# Nanobody design against a Lachnospiraceae RimP N-terminal domain-containing protein

Target, a ribosome maturation factor RimP N-terminal domain-containing protein from Lachnospiraceae: MRHEIKKIAKITDELTTFFLEYNAKIVEIKLEETGENKIISVLAKQIDNVDEVIKEIKEHLSYERAIEMEEYYWELTGESECHDGLSLVGVMVDEASLDYSIEDSFVYVELIRKHEVQRKKK

Starting nanobody, numbered sequentially along the chain: QVQLQESGGGLVQAGGSLRLSCAASGRTLSFRSMGWFRQAPGKEREFVAAVNLSDGSTYNADSVKGRFTISRDNAKNTVSLQMNSLKPEDTAVYYCAASYEDILDDGALLYWGQGTQVTVSS

Predicted starting complex, target first:
Amino acid sequence: MRHEIKKIAKITDELTTFFLEYNAKIVEIKLEETGENKIISVLAKQIDNVDEVIKEIKEHLSYERAIEMEEYYWELTGESECHDGLSLVGVMVDEASLDYSIEDSFVYVELIRKHEVQRKKK
Amino acid sequence: QVQLQESGGGLVQAGGSLRLSCAASGRTLSFRSMGWFRQAPGKEREFVAAVNLSDGSTYNADSVKGRFTISRDNAKNTVSLQMNSLKPEDTAVYYCAASYEDILDDGALLYWGQGTQVTVSS
């Protein structure tokens, strides 16, 4: 896929921006390659409004990855400074998982982007 | 929610051995680290051993170095603690802990098991 490195960086950019806009005081990002998968993990801590963060994540990261939509969004948002929030992330990843605690004010997001993705029927 | 389930505790004579196991159930998310803490009656909970699940590195408290070995098992998010040359002062409730960060970091957010009793008779 063209721009693979920049796409991974864009995913981290969108997640970091999202959590910082909700005043997370600590954001940890881990990028890991395992076999044919890229794993992007984000732990955000000390978030003022965790339940709203969770709602946004569930709403926007529920999309299935679609290569046609990924390329469409990339053409619109690519290397520009325009951020389309979590919707862009949702179409660029194959799996998204969420854990959180309201009491401890954290959110953990684990994203899986597979190395080569064939077009999938919907 | 994530739940940690310990096993392998029991009664053993001084000089003996036990093997504790801990498995995470529920979500399939990847912890960065897992480990063991223990708490003797009337004392504070203290660190015993930890393993980083990404790179396999381990760390033992000085009080158990050379006698206890932590290892990760074949299953994801599963660890074991081999305890050899057990002493009466090792008597405690042993708690499994897991985190999306290093469990030794200050302020690390930890999931805890319910604990398993280890009793070492003289």
């Amino acid at each position: 896929m063209r721009h693979e490195i920049k796409k991974i960086a864009k995913i981290t950019d969108e997640l970091t921006t999202f959590f910082l806009e909700y005043n997370a005081k600590i954001v940890e990002i881990k990028l890991e390659e395992t076999g044919e998968n890229k794993i992007i993990s984000v732990l955000a801590k000390q978030i003022d409004n965790v339940d709203e963060v969770i709602k946004e994540i569930k709403e926007h990261l529920s999309y299935e990855r679609a290569i046609e939509m990924e390329e469409y969004y990339w053409e619109l948002t690519g290397e520009s400074e325009c951020h389309d929030g979590l919707s862009l992330v949702g179409v660029m990843v194959d799996e998204a998982s969420l854990d959180y605690s309201i009491e401890d004010s954290f959110v953990y997001v684990e994203l899986i982007r597979k190395h080569e993705v064939q077009r999938k029927k919907k | 929610q994530v739940q940690l389930q310990e096993s392998g505790g029991g009664l053993v004579q001084a000089g003996g051995s036990l093997r504790l196991s801990c498995a995470a159930s529920g979500r399939t998310l990847s912890f960065r680290s897992m480990g063991w803490f223990r708490q003797a009656p009337g004392k504070e909970r203290e660190f015993v051993a930890a393993v980083n699940l990404s790179d396999g590195s381990t760390y033992n408290a000085d009080s158990v170095k050379g006698r206890f070995t932590i290892s990760r098992d074949n299953a994801k998010n599963t660890v074991s603690l081999q305890m050899n040359s057990l002493k009466p002062e090792d008597t405690a409730v042993y708690y499994c802990a897991a985190s999306y960060e290093d469990i030794l970091d200050d302020g690390a957010l930890l999931y805890w098991g319910q604990g398993t009793q280890v009793t070492v008779s003289s």

All structures and binding effects described here are computed predictions, and none has been measured.

## Round 1: L109→I

The binder's L109, in CDR3, rests against the target's K45, D104 and F106. Note that L109→I improves predicted affinity for the target, so it becomes the running best.

I109 stays against K45 and F106 but lets go of D104, while the binder's L29 picks up a contact with the target's L98. A branched aliphatic side chain plausibly suits the phenyl ring of F106 and the hydrocarbon stem of K45. Leucine offers much the same chemistry, however, and the contacts do not clearly explain the gain.

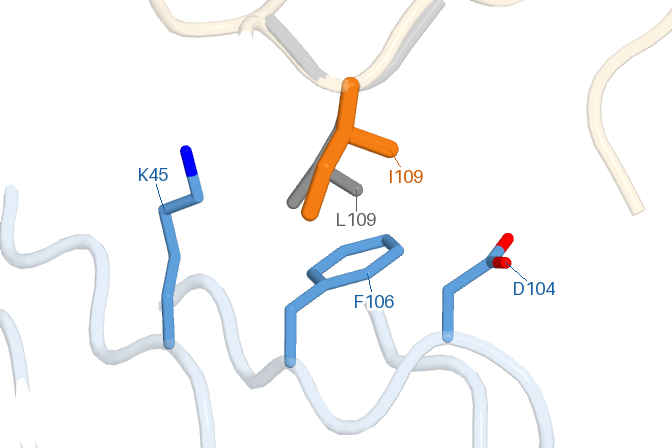
L109→I beside the target's K45, D104 and F106, with the old side chain in gray, the new one in orange and target residues in blue. These views use one predicted model apiece and draw its polar contacts as dashes; the discussion ignores those that don't recur across predictions.

## Round 2: I109→Y and Y111→F

In CDR3, I109 lies against the target's K45 and F106, and Y111 hydrogen-bonds to the target's D99. The pair is a heavy loser for predicted binding and is dropped.

Y109 keeps the same neighbors, and F111 touches D99 and F106 but has no hydroxyl for the hydrogen bond. The pose shifts: the binder's R27 trades its bond to the target's L98 backbone for contacts with S97 and E110, and the binder's L29 leaves S97 and L98. Extra bulk at 109, the lost bond at 111, or both could be responsible.

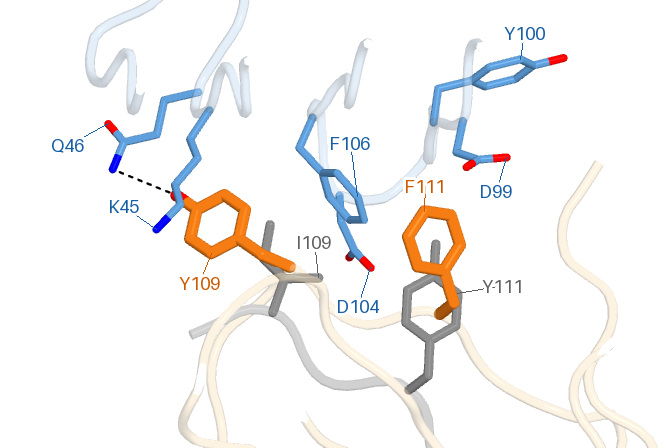
I109→Y and Y111→F with the target's K45, D99, D104 and F106.

## Round 3: Y100→L

The binder's Y100, in CDR3, hydrogen-bonds to the target's D99 and nestles against D99, F106 and Y108. Carrying Y100→L, the modelled complex appears far less stable than the running best, and the mutation is not kept.

The model cannot place this variant reliably, so there are no new contacts to read. Leucine is hydrophobic but has neither a flat ring to lay against the target's aromatics nor a hydroxyl for D99, and both losses probably matter.

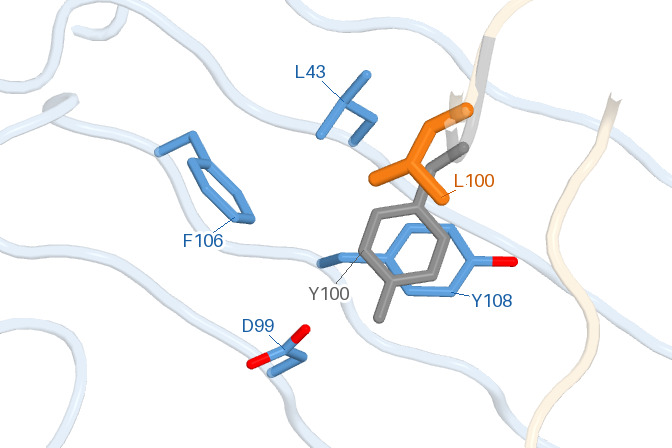
Y100→L laid onto the earlier design's pose, with the target's L43, D99, F106 and Y108.

## Round 4: R32→N, S54→Y and Y111→K

R32 in CDR1 sits near the target's K30, another positive charge. S54 in CDR2 hydrogen-bonds to that same lysine, and Y111 in CDR3 to the target's D99. Per the model, these mutations together probably lower affinity sharply, and the running best stands.

No dependable pose emerges. Asparagine should relieve the repulsion from K30, but tyrosine may be too large for the space that serine occupied. The loss cannot be assigned to any one mutation.

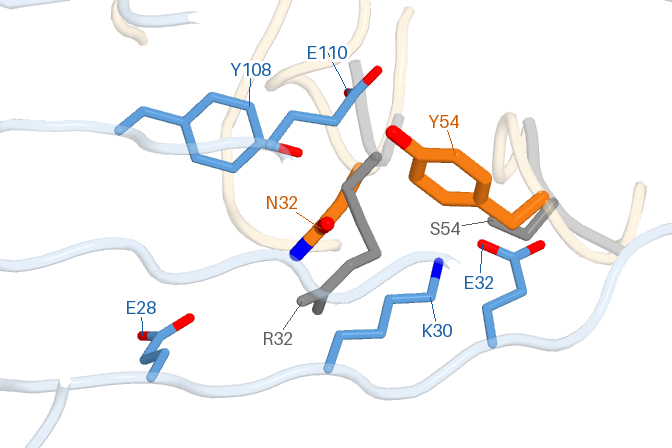
R32→N and S54→Y laid onto the earlier design's pose, with the target's E28, K30, Y108 and E110.

## Round 5: T28→G and L29→P

In CDR1, T28 has no lasting contact with the target, while L29 lies across the target's S97, L98, D99 and Y108. With T28→G and L29→P, the predicted association seems to improve, and both join I109 in the running best.

G28 just grazes S97. P29 keeps the leucine's partners and also reaches the target's E110. The gain comes despite lost hydrogen bonds involving backbone atoms, from the binder's R27, S30 and G107 to the target's L98, Y108 and K45 respectively. Proline may hold the loop in a shape that fits these strands, with glycine allowing the turn before it, but neither mutation is tested alone.

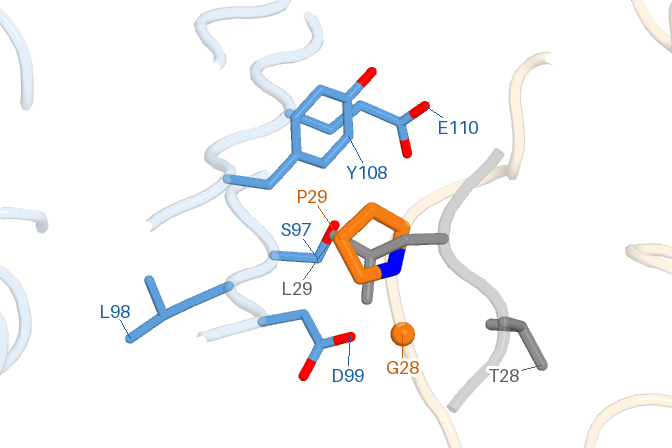
T28→G and L29→P with the target's S97, L98, D99, Y108 and E110.

## Round 6: S54→K, Y100→K and I109→Y

The binder's S54 hydrogen-bonds to the target's K30. Its Y100 bonds to D99 and leans on F106 and Y108, and its I109 touches K45, D104 and F106. The model says this combination greatly weakens the interface, so it is discarded.

The variant finds no well-defined position on the target. K54 would bring a positive charge toward K30, K100 gives up the aromatic ring, and Y109 repeats a mutation from the poor result of round 2. Any of these could contribute.

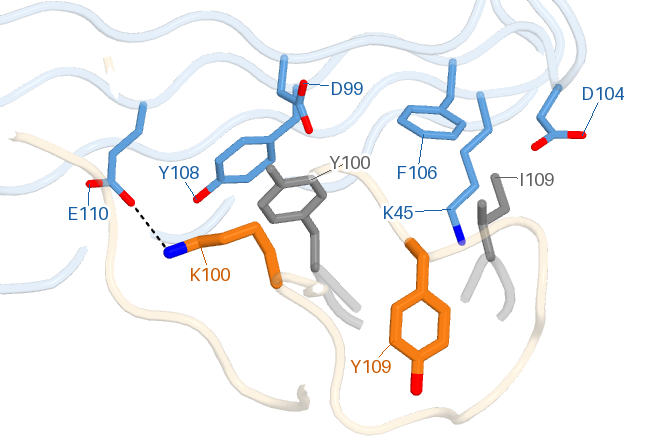
Y100→K and I109→Y with the target's K45, D99, D104, F106 and Y108.

## Round 7: S30→E

The binder's S30, in CDR1, hydrogen-bonds to the target's E110 through both backbone and side chain. Note that S30→E severely weakens predicted affinity, leaving the running best unchanged.

The binding geometry becomes uncertain. Glutamate would put a longer, negatively charged side chain next to the carboxylate of E110, so repulsion and crowding are both likely causes.

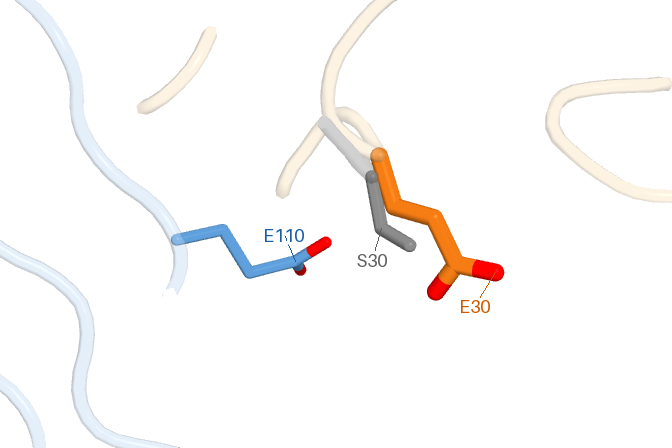
S30→E laid onto the earlier design's pose, beside the target's E110.

## Round 8: S30→Y and I109→N

S30 in CDR1 is hydrogen-bonded to the target's E110, and I109 in CDR3 sits against the target's K45, D104 and F106. This pair counts as a big loser for predicted binding and is set aside.

The model gives no trustworthy arrangement of the complex. Tyrosine may crowd the close approach of CDR1 to E110, and asparagine puts a polar amide where a hydrocarbon met F106. Their effects cannot be separated.

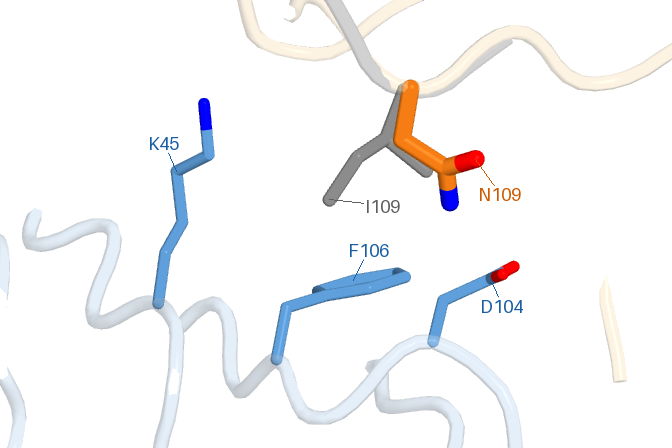
I109→N laid onto the earlier design's pose, with the target's K45, D104 and F106.

## Round 9: I109→L, L110→V and Y111→K

These positions are neighbors in CDR3. I109 touches the target's K45, D104 and F106, L110 has no consistent target contact, and Y111 hydrogen-bonds to D99 and rests on F106. Carrying all three mutations, the modelled complex appears more stable than the running best and replaces it, with G28 and P29 retained.

L109, the starting residue, lies against K45 and F106, and V110 still has no regular partner. K111 forms a salt bridge with D99 and a hydrogen bond to the backbone of the target's Y100. The binder's N-terminus also joins in, with the backbones of Q1 and V2 bonding to the target's Y100 and D99 respectively. Meanwhile the binder's S54 loses its bond to K30, and its E101 loses packing against K45 while keeping a salt bridge to it.

Pairing a lysine with D99 is an attractive explanation, but no variant isolates it. Y111→K is also part of the large predicted loss in round 4, so it does not guarantee a gain.

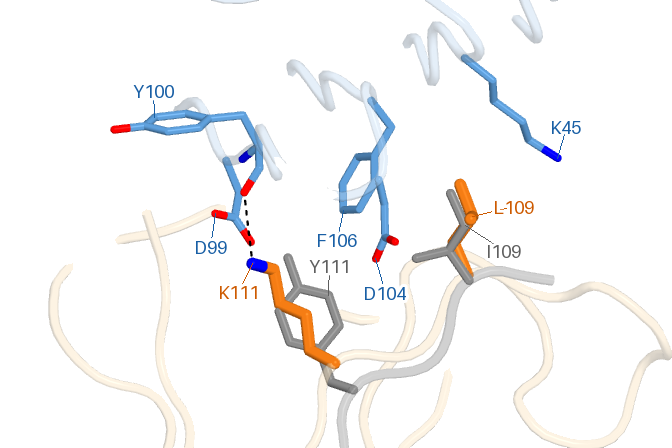
I109→L and Y111→K with the target's K45, D99, Y100, D104 and F106.

## Round 10: R27→T

By now the binder's R27, in CDR1, only brushes the target's S97. Per the model, R27→T probably leaves affinity about the same, and the running best keeps its arginine.

T27 makes no persistent contact with the target. The arginine's bond to the L98 backbone disappeared in round 5, so there is presumably little left to lose here.

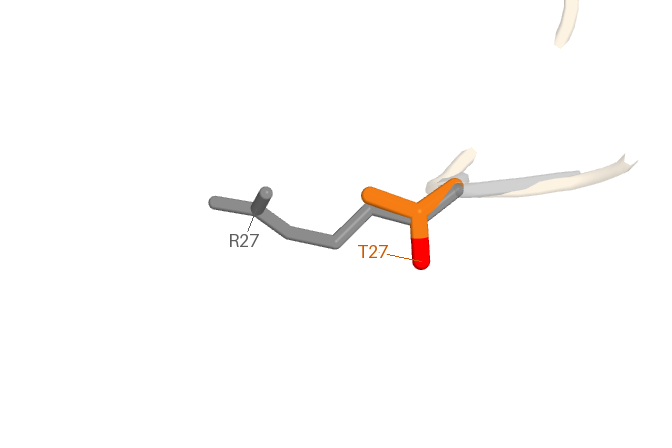
R27→T, with no target residue close enough to be drawn.

## Round 11: R27→K, Y100→R and K111→Y

The binder's R27 makes glancing contact with the target's S97, and its Y100 sits against D99, F106 and Y108, hydrogen-bonded to D99. K111 pairs with D99 and bonds to the backbone of the target's Y100. With these mutations, the predicted association deteriorates badly, and none is carried forward.

The model settles on no convincing pose. Since position 27 tolerates threonine, suspicion falls more on the loss of the tyrosine at 100 and the salt bridge at 111, though this round cannot apportion the damage.

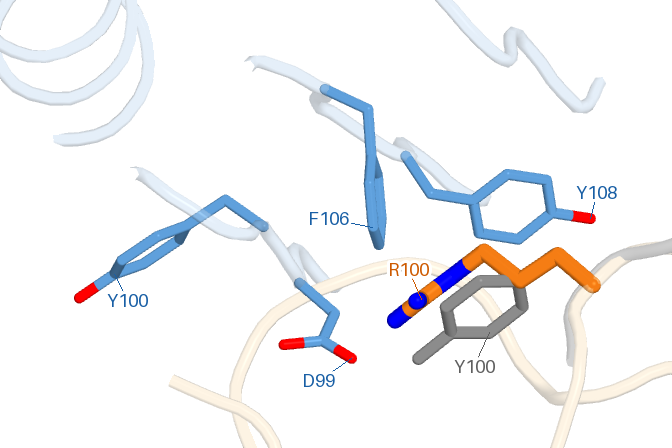
The binder's Y100→R laid onto the earlier design's pose, with the target's D99, Y100, F106 and Y108.

## Round 12: Y100→F

The binder's Y100 offers its hydroxyl to the target's D99 and its ring to D99, F106 and Y108. The model says Y100→F weakens the interface, so tyrosine stays.

F100 preserves the packing but cannot hydrogen-bond to D99, and an added bond from the binder's Q1 to the backbone of the target's Y100 does not make up the difference. Because only the hydroxyl is removed, this is good evidence that it contributes. The drop is milder than with leucine in round 3, which suggests that the ring matters too.

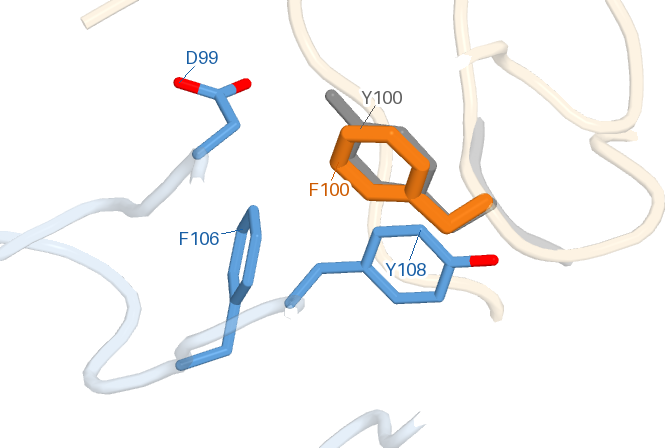
Y100→F with the target's D99, F106 and Y108.

## Round 13: P29→Y, S30→N and E101→V

In CDR1, P29 covers the target's S97, L98, D99, Y108 and E110, and the backbone of S30 bonds to E110. In CDR3, E101 touches the target's L43 and forms a salt bridge with K45, although it lies near the like-charged E28. Note that this set sharply weakens predicted affinity and is not adopted.

No reliable placement results. Valine would remove the repulsion from E28 but also the salt bridge, while larger side chains at 29 and 30 may spoil the fit of CDR1. Which matters most is unresolved.

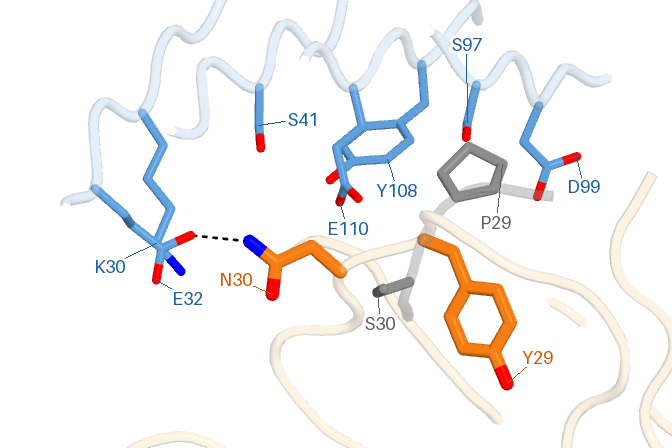
P29→Y and S30→N with the target's K30, S97, D99, Y108 and E110.

## Round 14: R27→Y, S30→V and Y100→L

The binder's R27 skims the target's S97, its S30 backbone bonds to E110, and its Y100 engages D99, F106 and Y108. The combination is a major loser for predicted binding, and the running best is retained.

The pose is again too uncertain to interpret. Y100→L causes a large predicted loss by itself in round 3 and could account for this one, so little can be concluded about Y27 or V30.

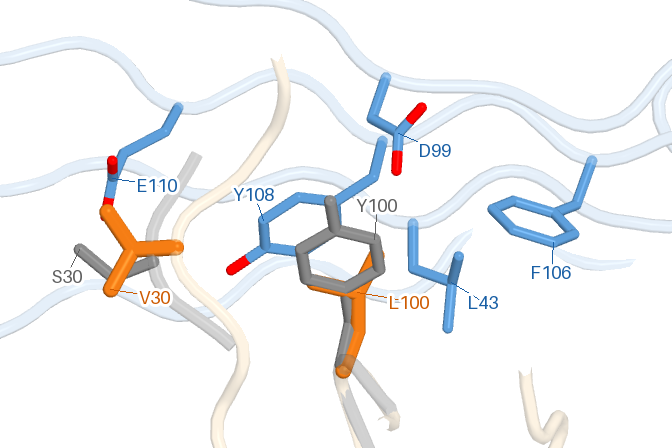
Y100→L and S30→V laid onto the earlier design's pose, with the target's D99, F106, Y108 and E110.

## Round 15: Y100→P

The binder's Y100 is hydrogen-bonded to the target's D99, with its ring against F106 and Y108. Carrying Y100→P, the modelled complex appears much less stable than the running best, and the mutation is rejected.

The model offers no firm binding mode. Proline lacks both the aromatic ring and the hydroxyl, and its constrained backbone may also distort CDR3.

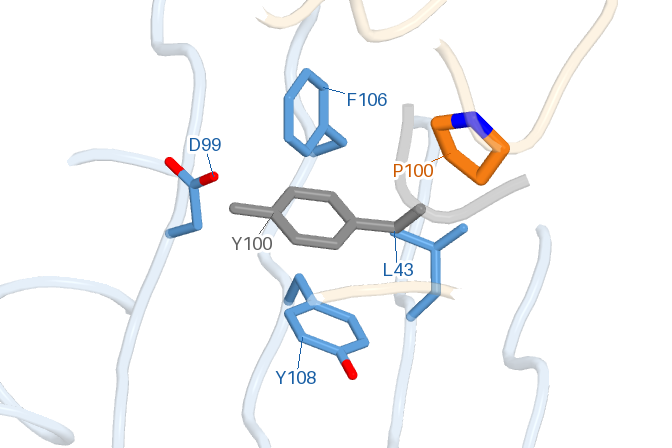
Y100→P with the target's L43, D99, F106 and Y108.

## The best design

The overall best is the design from round 9: QVQLQESGGGLVQAGGSLRLSCAASGRGPSFRSMGWFRQAPGKEREFVAAVNLSDGSTYNADSVKGRFTISRDNAKNTVSLQMNSLKPEDTAVYYCAASYEDILDDGALVKWGQGTQVTVSS

It differs from the start by T28→G, L29→P, L110→V and Y111→K, with position 109 back at leucine. Its predicted binding is far better than that of the starting design, and its interface is modelled with confidence.

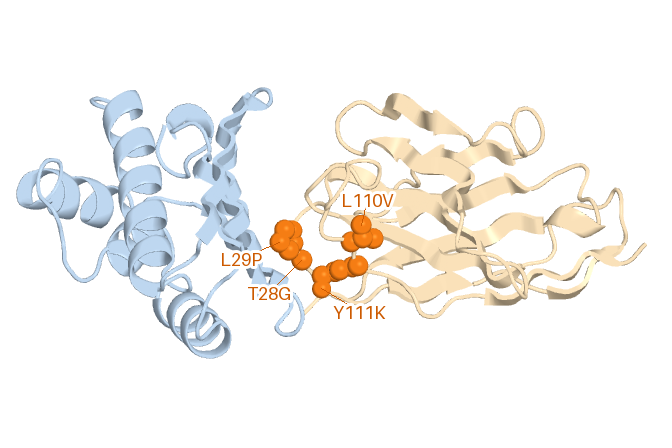
The whole final complex, with the target in pale blue, the binder in pale orange and the side chains that differ from the start as orange spheres.

## What this target wants from a binder

The predictions favor a binder that covers the target's strands around D99, F106 and Y108. The clearest preference is for tyrosine at binder position 100, with its ring on the aromatics and its hydroxyl on D99. The best design also addresses D99 with lysine at 111 and the backbone of V2, while Q1 and K111 reach the target's Y100.

In CDR1, the predictions favor glycine and proline as a pair at 28 and 29, followed by a small serine at 30 whose backbone bonds to the target's E110. In CDR3, they favor leucine or isoleucine at 109 against the target's K45 and F106. The best design retains E101 as a salt-bridge partner for K45, though its contribution is never tested alone. Position 27 tolerates threonine in place of arginine.

The predictions argue against replacing the binder's Y100, even with phenylalanine, and against glutamate at 30 beside the target's E110. Other larger residues at 30, and tyrosine or asparagine at 109, also look unpromising, but that evidence comes only from combined mutations.